# Substitutions in a nanobody against a Microbacterium FtsK domain-containing protein

Target, an FtsK domain-containing protein from Microbacterium (possibly a single domain): MATIQDLNKTLAAYGYAIIATPDADDAAKALTRAAESYLVRGDDVRVIDGASTGSFDGLVEQGAALATTAHAANRVIDQLTVELSHRRKRIGAQSWADMPKSTRPDRIVVFVDAYETITQSSIGRRLRLAEKAANIAGQGAAVGVFLVGFMRTVKPEQVSGGIAA

Starting nanobody, numbered sequentially rather than by an antibody scheme: EVQLLESGGGLVQPGGSLRLSCAASGRTISNYDMAWFRQAPGKERELVSEIQSIGEILYADSVKGRFTISRDNSKNTLYLQMNSLKPEDTAVYYCNAFLIRKGSSEDYWGQGTLVTVSS

The two are predicted to dock like this:
């Protein structure tokens, strides 16, 4: 991931980002740096450790929330799905980005490490985790909920928008 | 902060029934996602059933139609009614309470209660 400004631009343009990072340690470092930038702003940062690496405990100490199993990830996604619905009702026809900071709900940024691993796991497929996460990615930005996924691929591709299949 | 204590396990014959209870203390459970997991010897822990704070109820395919999850918020207790028990239901059953929100990850587990289904 080139810069935090590049991620912010991607989220502003597309509402979500998918980042291909084949090395697990490089992905953990990139995710951690990105998450820290949102934590310092006071945003609601949630991290899904999709491969159960244990690499993100330091973010918890900085105020992030952490889920480390497919069942916990599903619970996070289901809770966010409900939050989207509640926010849509509360916000009405407004866009979250256009609301006054004094009245708009916190920005939520959910980071998913090893996105393909957890969504294509036996449990993730049974719970339709990929479908639910795609709904968050497609519908969340209008209400201030953003998804950033990290994938393991042999040849990383620059994400221009959308969740890579 | 949340303590979970399972009870109701025991030895039962195939086709029998048991009702598991999970008494929670420390905090009310109404805002938590509550679940039953089980672990048979030599196997990974698996989800049996979940009742989410948003009202959704999930069952593992292997228990659908036989098990019923419920909660009584006034007693701060989660239940699992297990009917038509089979030998493959033999496992230690664990109660789980889960809540995630800004700045907080809460994932509590009980010690488990043993269910043995054997003739």
């Amino acid at each position: 991931m080139a810069t935090i400004q590049d991620l912010n631009k991607t989220l502003a343009a597309y509402g979500y980002a998918i980042i291909a990072t084949p090395d697990a340690d490089d992905a953990a470092k990139a995710l951690t740096r990105a998450a820290e930038s949102y934590l310092v702003r006071g945003d609601d940062v949630r991290v899904i450790d999709g491969a159960s690496t244990g690499s993100f405990d330091g973010l918890v100490e900085q105020g992030a929330a952490l889920a480390t199993t497919a069942h916990a990830a599903n619970r996070v996604i289901d809770q966010l799905t409900v939050e989207l619905s509640h926010r849509r009702k509360r916000i009405g026809a407004q866009s979250w980005a256009d609301m006054p900071k004094s009245t708009r709900p916190d920005r939520i940024v959910v980071f998913v490490d090893a996105y393909e691993t957890i969504t294509q796991s036996s449990i993730g497929r049974r719970l339709r985790l990929a479908e639910k996460a795609a709904n968050i990615a497609g519908q969340g930005a209008a209400v201030g909920v953003f998804l950033v996924g990290f994938m393991r691929t042999v040849k990383p591709e620059q994400v221009s928008g959308g969740i890579a299949a | 902060e949340v303590q979970l204590l399972e009870s109701g396990g025991g030895l039962v014959q195939p086709g029998g029934s048991l009702r598991l209870s999970c008494a929670a203390s420390g905090r009310t459970i109404s805002n938590y996602d509550m679940a039953w997991f089980r672990q048979a010897p030599g196997k990974e822990r698996e989800l049996v059933s979940e009742i989410q704070s948003i009202g959704e109820i999930l069952y593992a395919d292997s228990v659908k139609g036989r098990f019923t999850i419920s909660r009584d918020n006034s007693k701060n207790t989660l239940y699992l009614q297990m009917n038509s028990l089979k030998p493959e239901d033999t496992a230690v059953y664990y109660c789980n309470a889960f809540l995630i929100r800004k700045g907080s990850s809460e994932d509590y587990w009980g010690q488990g209660t043993l269910v043995t289904v054997s003739s």

All structures and outcomes here are computed predictions, untested by experiment.

## N96Y

The binder's Asn96, in CDR3, hydrogen-bonds to Arg75 on a target helix. Substituting tyrosine seems to hurt predicted binding. The candidate has no reliable pose, but the ring may be too large to preserve that bond.

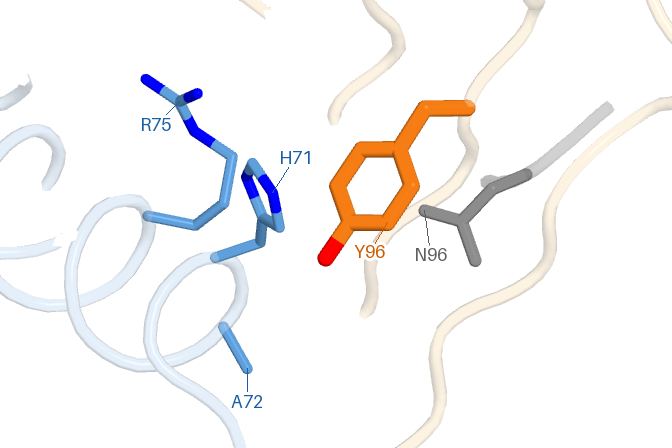
N96Y near target His71, Ala72 and Arg75, with the old side chain gray, the new one orange and target residues blue. Only one of the repeated predictions is pictured each time, with dashes for its possible hydrogen bonds; the text goes by what most predictions agree on, which may be fewer bonds.

## F98K

Phe98 in CDR3 rests against target Ala72 and Arg75. F98K is predicted to weaken binding. Its contacts are uncertain, though a positive charge beside Arg75 is plausibly a poor replacement for hydrophobic packing.

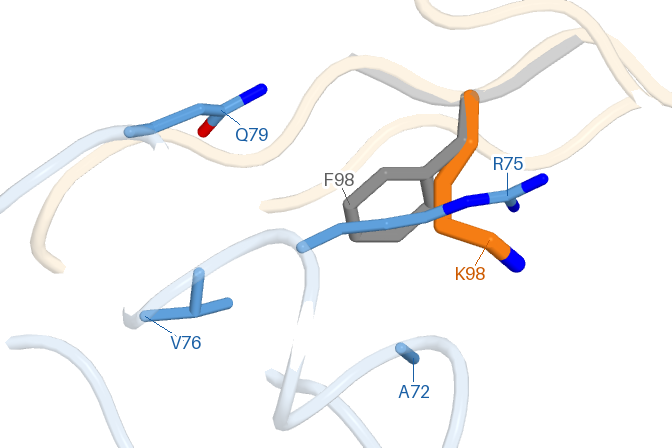
F98K laid onto the incumbent's pose, with target Ala72, Arg75, Val76 and Gln79.

## F98L

Leucine now replaces the same ring against target Ala72 and Arg75. This candidate is expected to bind about as before, and the incumbent stays.

Leu98 keeps both contacts, suggesting that hydrophobicity matters more here than aromaticity. The pose shifts: binder Asp33 gains hydrogen bonds with target Arg75 and Gln79, while binder Glu50 approaches the like-charged target Asp78. Binder Leu47 and Gln52 lose their contacts with target His71 and Asp78, respectively.

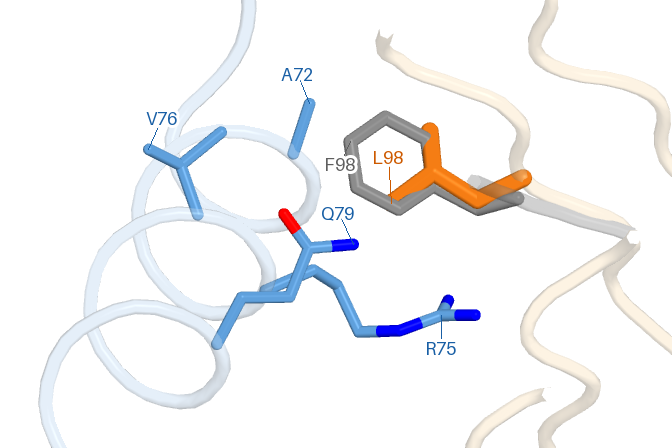
F98L with target Ala72, Arg75, Val76 and Gln79.

## I54F

Ile54 in CDR2 touches Val82 on the target helix. Phenylalanine likely makes a looser binder than the incumbent, according to the prediction. No dependable pose emerges, and the ring may simply be too bulky here.

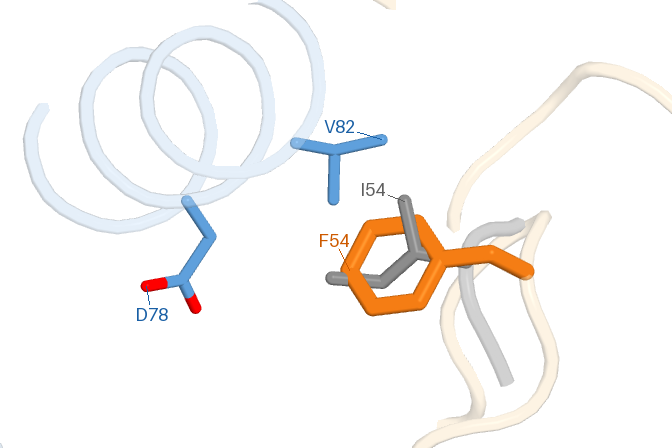
I54F laid onto the incumbent's pose, with target Asp78 and Val82.

## A35P

Ala35 in CDR1 only grazes target Arg75. Proline appears to harm modelled binding. The candidate's placement is unresolved, but proline may distort the binder's backbone near that arginine.

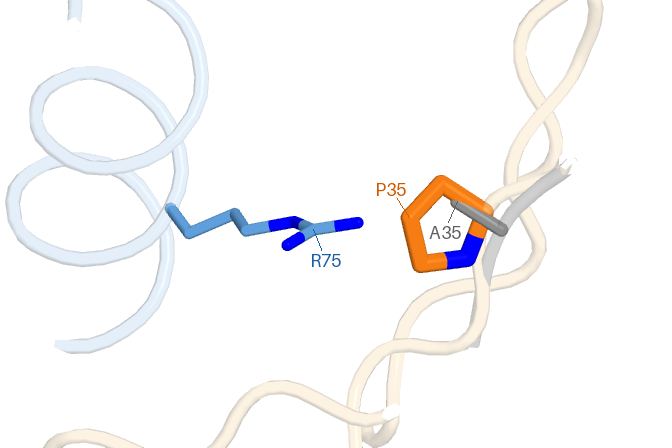
A35P laid onto the incumbent's pose, with target Arg75.

## K102N

Lys102 in CDR3 forms a salt bridge with target Asp106, lies against Asp44 and hydrogen-bonds to the backbone of Gly42. K102N weakens predicted binding. The new contacts are unknown, but a short, neutral asparagine probably cannot satisfy this acidic patch.

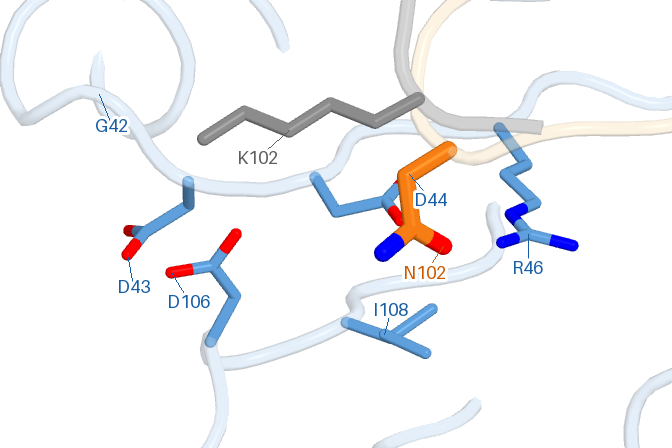
K102N laid onto the incumbent's pose, with target Gly42, Asp43, Asp44, Arg46, Asp106 and Ile108.

## E50A

Glu50 in CDR2 lies against target Arg75 and forms a salt bridge with it. With alanine there, the binder is expected to hold the target more loosely. The pose is uncertain, and losing the charge pair is the likely cost.

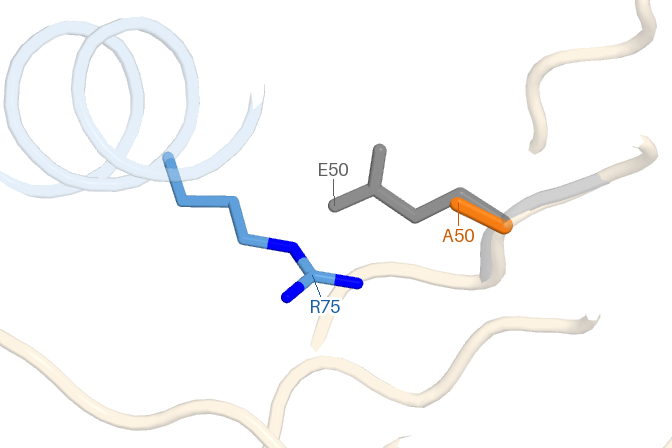
E50A laid onto the incumbent's pose, with target Arg75.

## I100V

Ile100 in CDR3 contacts Ala65 on a target strand and Val76 on the helix. Valine likely gives a looser binder in the prediction. Although no pose can be trusted, the shorter side chain may fail to span these residues.

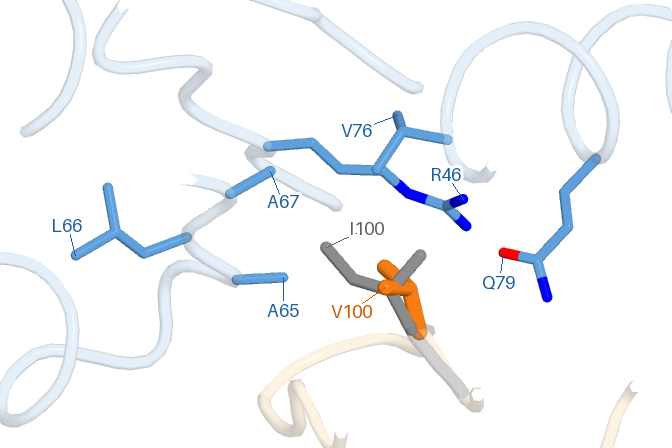
I100V with target Arg46, Ala65, Leu66, Ala67, Val76 and Gln79.

## S104T

Ser104 in CDR3 makes only glancing contact with target Ala65. Threonine seems to hurt computed binding. There is no reliable pose, and so marginal a contact does not explain the loss.

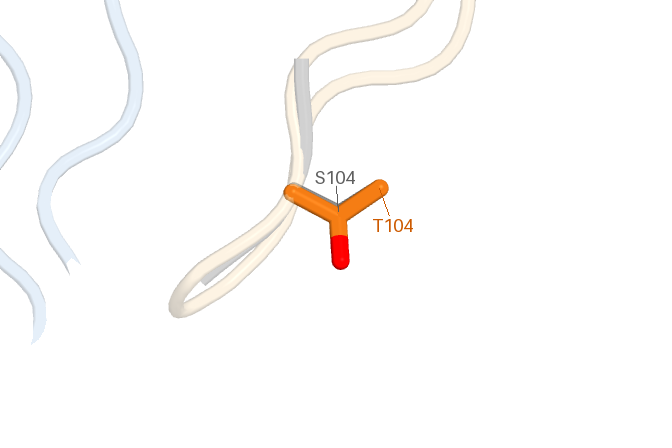
S104T, with no target residue close enough to draw.

## S105T

Ser105 in CDR3 hydrogen-bonds to the backbone of target Leu66. S105T has essentially no effect on predicted binding and is not kept. Threonine retains a hydroxyl, but the pose is too uncertain to show whether the bond survives.

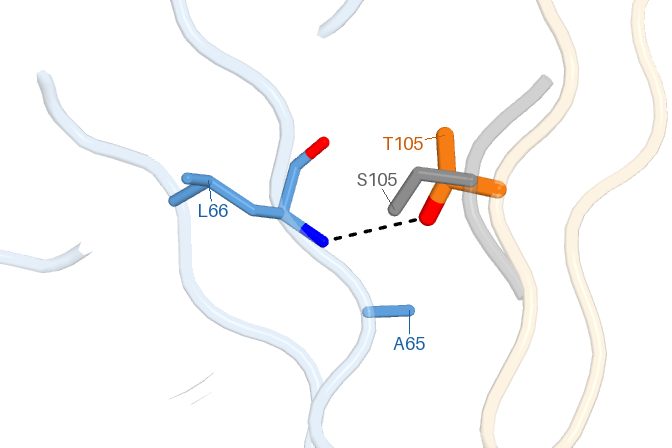
S105T with target Ala65 and Leu66.

## I100Y

Tyrosine replaces the binder's Ile100 against target Ala65 and Val76. The candidate is modelled to bind more loosely. It cannot be placed with confidence, but together with valine it suggests a site that is selective about size and shape.

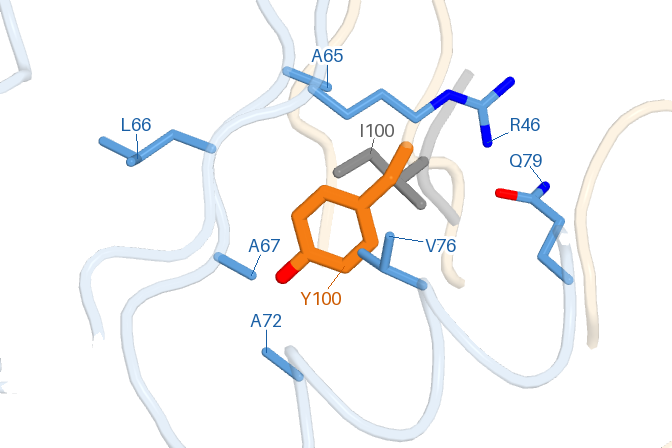
I100Y with target Arg46, Ala65, Leu66, Ala67, Ala72, Val76 and Gln79.

## S105L

Leucine removes the hydroxyl through which binder Ser105 bonds to the backbone of target Leu66. The prediction makes this a far tighter binder, and it becomes the incumbent.

Leu105 sits against Ala67 on the target strand. As the pose shifts, the binder's framework Glu44 meets target Ile123, and its Glu50 nears target Asp78. Binder Leu47 leaves target His71, and binder Gln52 leaves Asp78. F98L shares several of these changes without benefit, so the new packing at Ala67, perhaps helped by Ile123, is the likelier source of the gain.

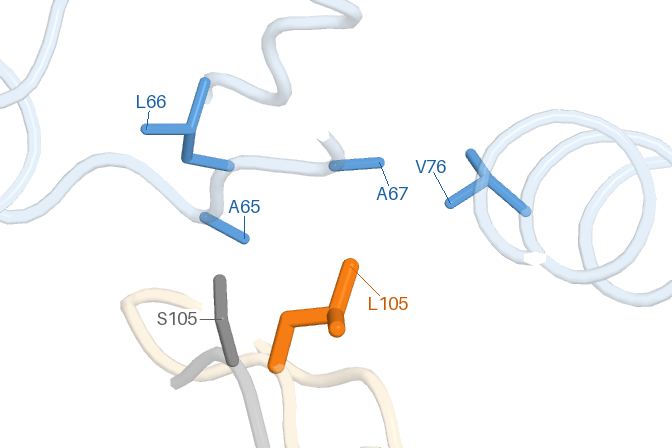
S105L with target Ala65, Leu66, Ala67 and Val76.

## I100T

In the new incumbent, Ile100 touches target Arg46, Ala65, Val76 and Gln79, with a backbone hydrogen bond to Gln79. Threonine seems to hurt predicted binding.

Thr100 retains only the Gln79 contacts, while binder Asp33 and Phe98 also engage that residue. These additions apparently cannot repay the packing lost with a smaller, more polar side chain.

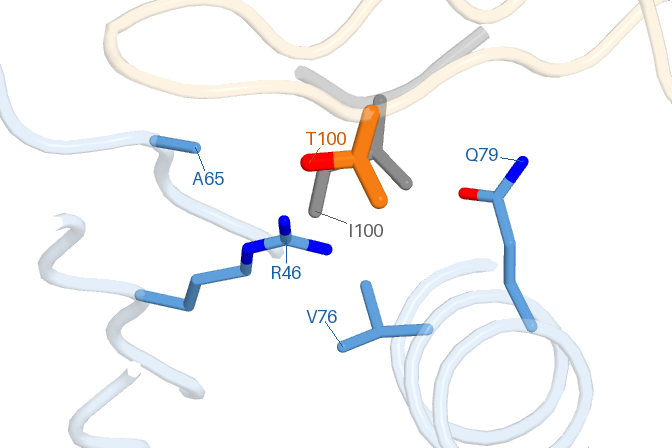
I100T with target Arg46, Ala65, Val76 and Gln79.

## G103Y

Gly103 in CDR3 shares a backbone-to-backbone hydrogen bond with Gly63 in a target loop. G103Y greatly weakens predicted binding. No trustworthy pose results, but this close approach may depend on glycine's small size or flexibility.

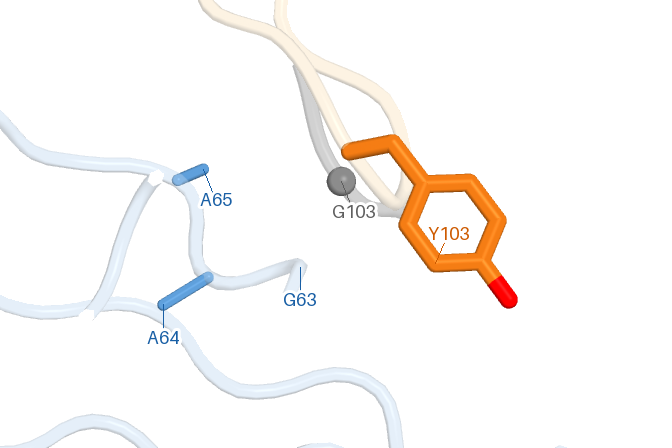
G103Y with target Gly63, Ala64 and Ala65.

## K102N, revisited

With Leu105 in place, binder Lys102 still engages target Gly42, Asp44 and Asp106. Once asparagine replaces it, the binder is expected to bind far more loosely. The pose is again unresolved, and the repeated loss suggests that lysine's charge and reach matter in both backgrounds.

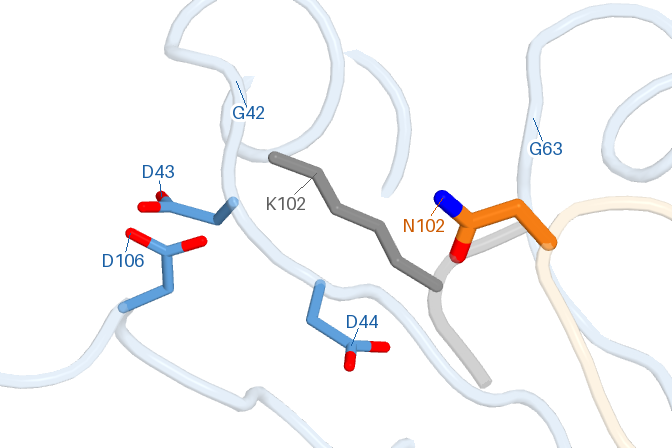
K102N with target Gly42, Asp43, Asp44, Gly63 and Asp106.

## I100Q

Glutamine takes the place of binder Ile100 among target Arg46, Ala65, Val76 and Gln79. The computed result is a much looser binder than the incumbent. Its contacts cannot be assigned, but a polar amide probably suits Ala65 and Val76 poorly.

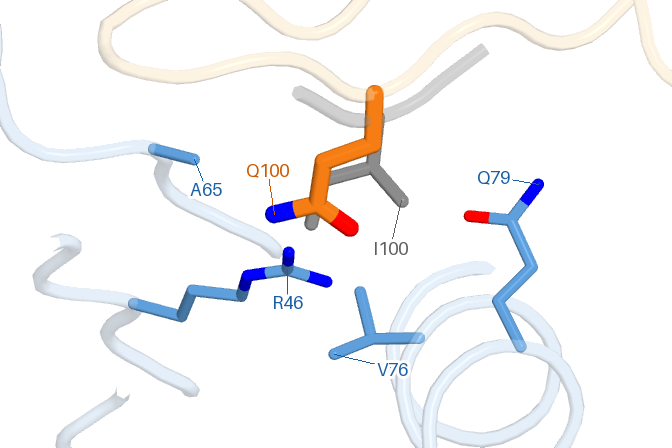
I100Q with target Arg46, Ala65, Val76 and Gln79.

## Q52F

The incumbent's Gln52, in CDR2, leans on target Val82 and no longer bonds to Asp78. Phenylalanine seems to help predicted binding greatly, and this candidate becomes the incumbent.

Phe52 lies across target Asp78, Gln79 and Val82, and binder Glu50 now also presses against Asp78. The ring probably covers more of the helix face, at a position with no hydrogen bond to the target left to lose.

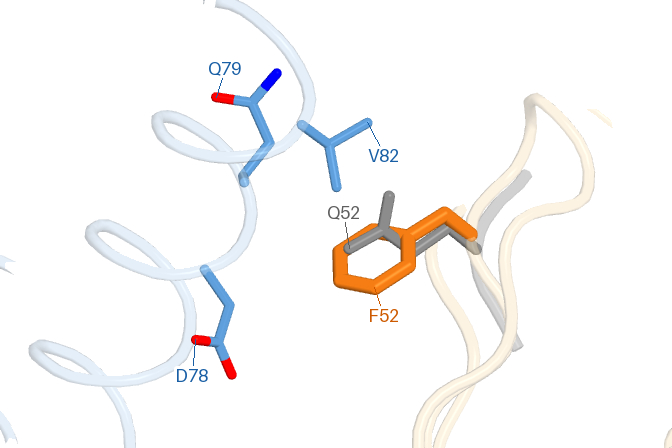
Q52F with target Asp78, Gln79 and Val82.

## The resulting design

The best design is Q52F+S105L, which has a confidently modelled interface and is predicted to bind far better than the start.

Final sequence: EVQLLESGGGLVQPGGSLRLSCAASGRTISNYDMAWFRQAPGKERELVSEIFSIGEILYADSVKGRFTISRDNSKNTLYLQMNSLKPEDTAVYYCNAFLIRKGSLEDYWGQGTLVTVSS

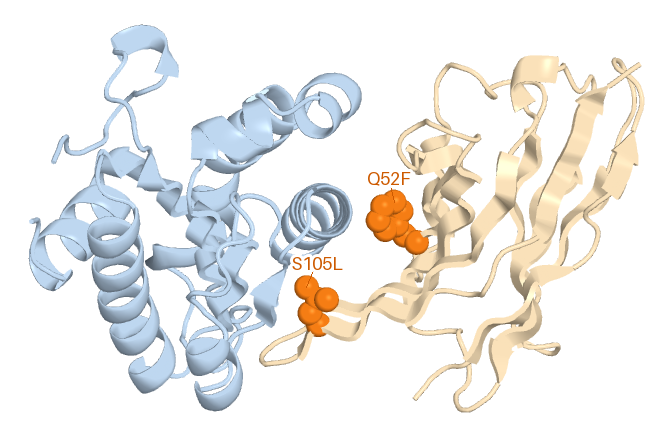
The whole final complex, with the target pale blue, the binder pale orange and the Q52F+S105L side chains as orange spheres.

## What this target wants from a binder

The predictions favor hydrophobic coverage of the target's helix and neighboring strand. On the binder, that means phenylalanine at 52 over target Asp78, Gln79 and Val82, leucine at 105 against Ala67, and isoleucine at 100 between Ala65 and Val76. Binder position 98 accepts phenylalanine or leucine, while 54 does better with isoleucine than phenylalanine.

They also favor keeping the polar anchors. Binder Glu50 and Asn96 hold target Arg75, binder Lys102 reaches the acidic patch at target Asp44 and Asp106, and binder Gly103 pairs with the backbone of target Gly63.

The changes to avoid in the binder, by these predictions, are removing the charge at 50 or 102, putting lysine at 98, adding a large ring at 54, 96 or 103, and making 100 smaller, aromatic or polar. Proline at 35 and threonine at 104 are also disfavored, even though the original residues hardly contact the target.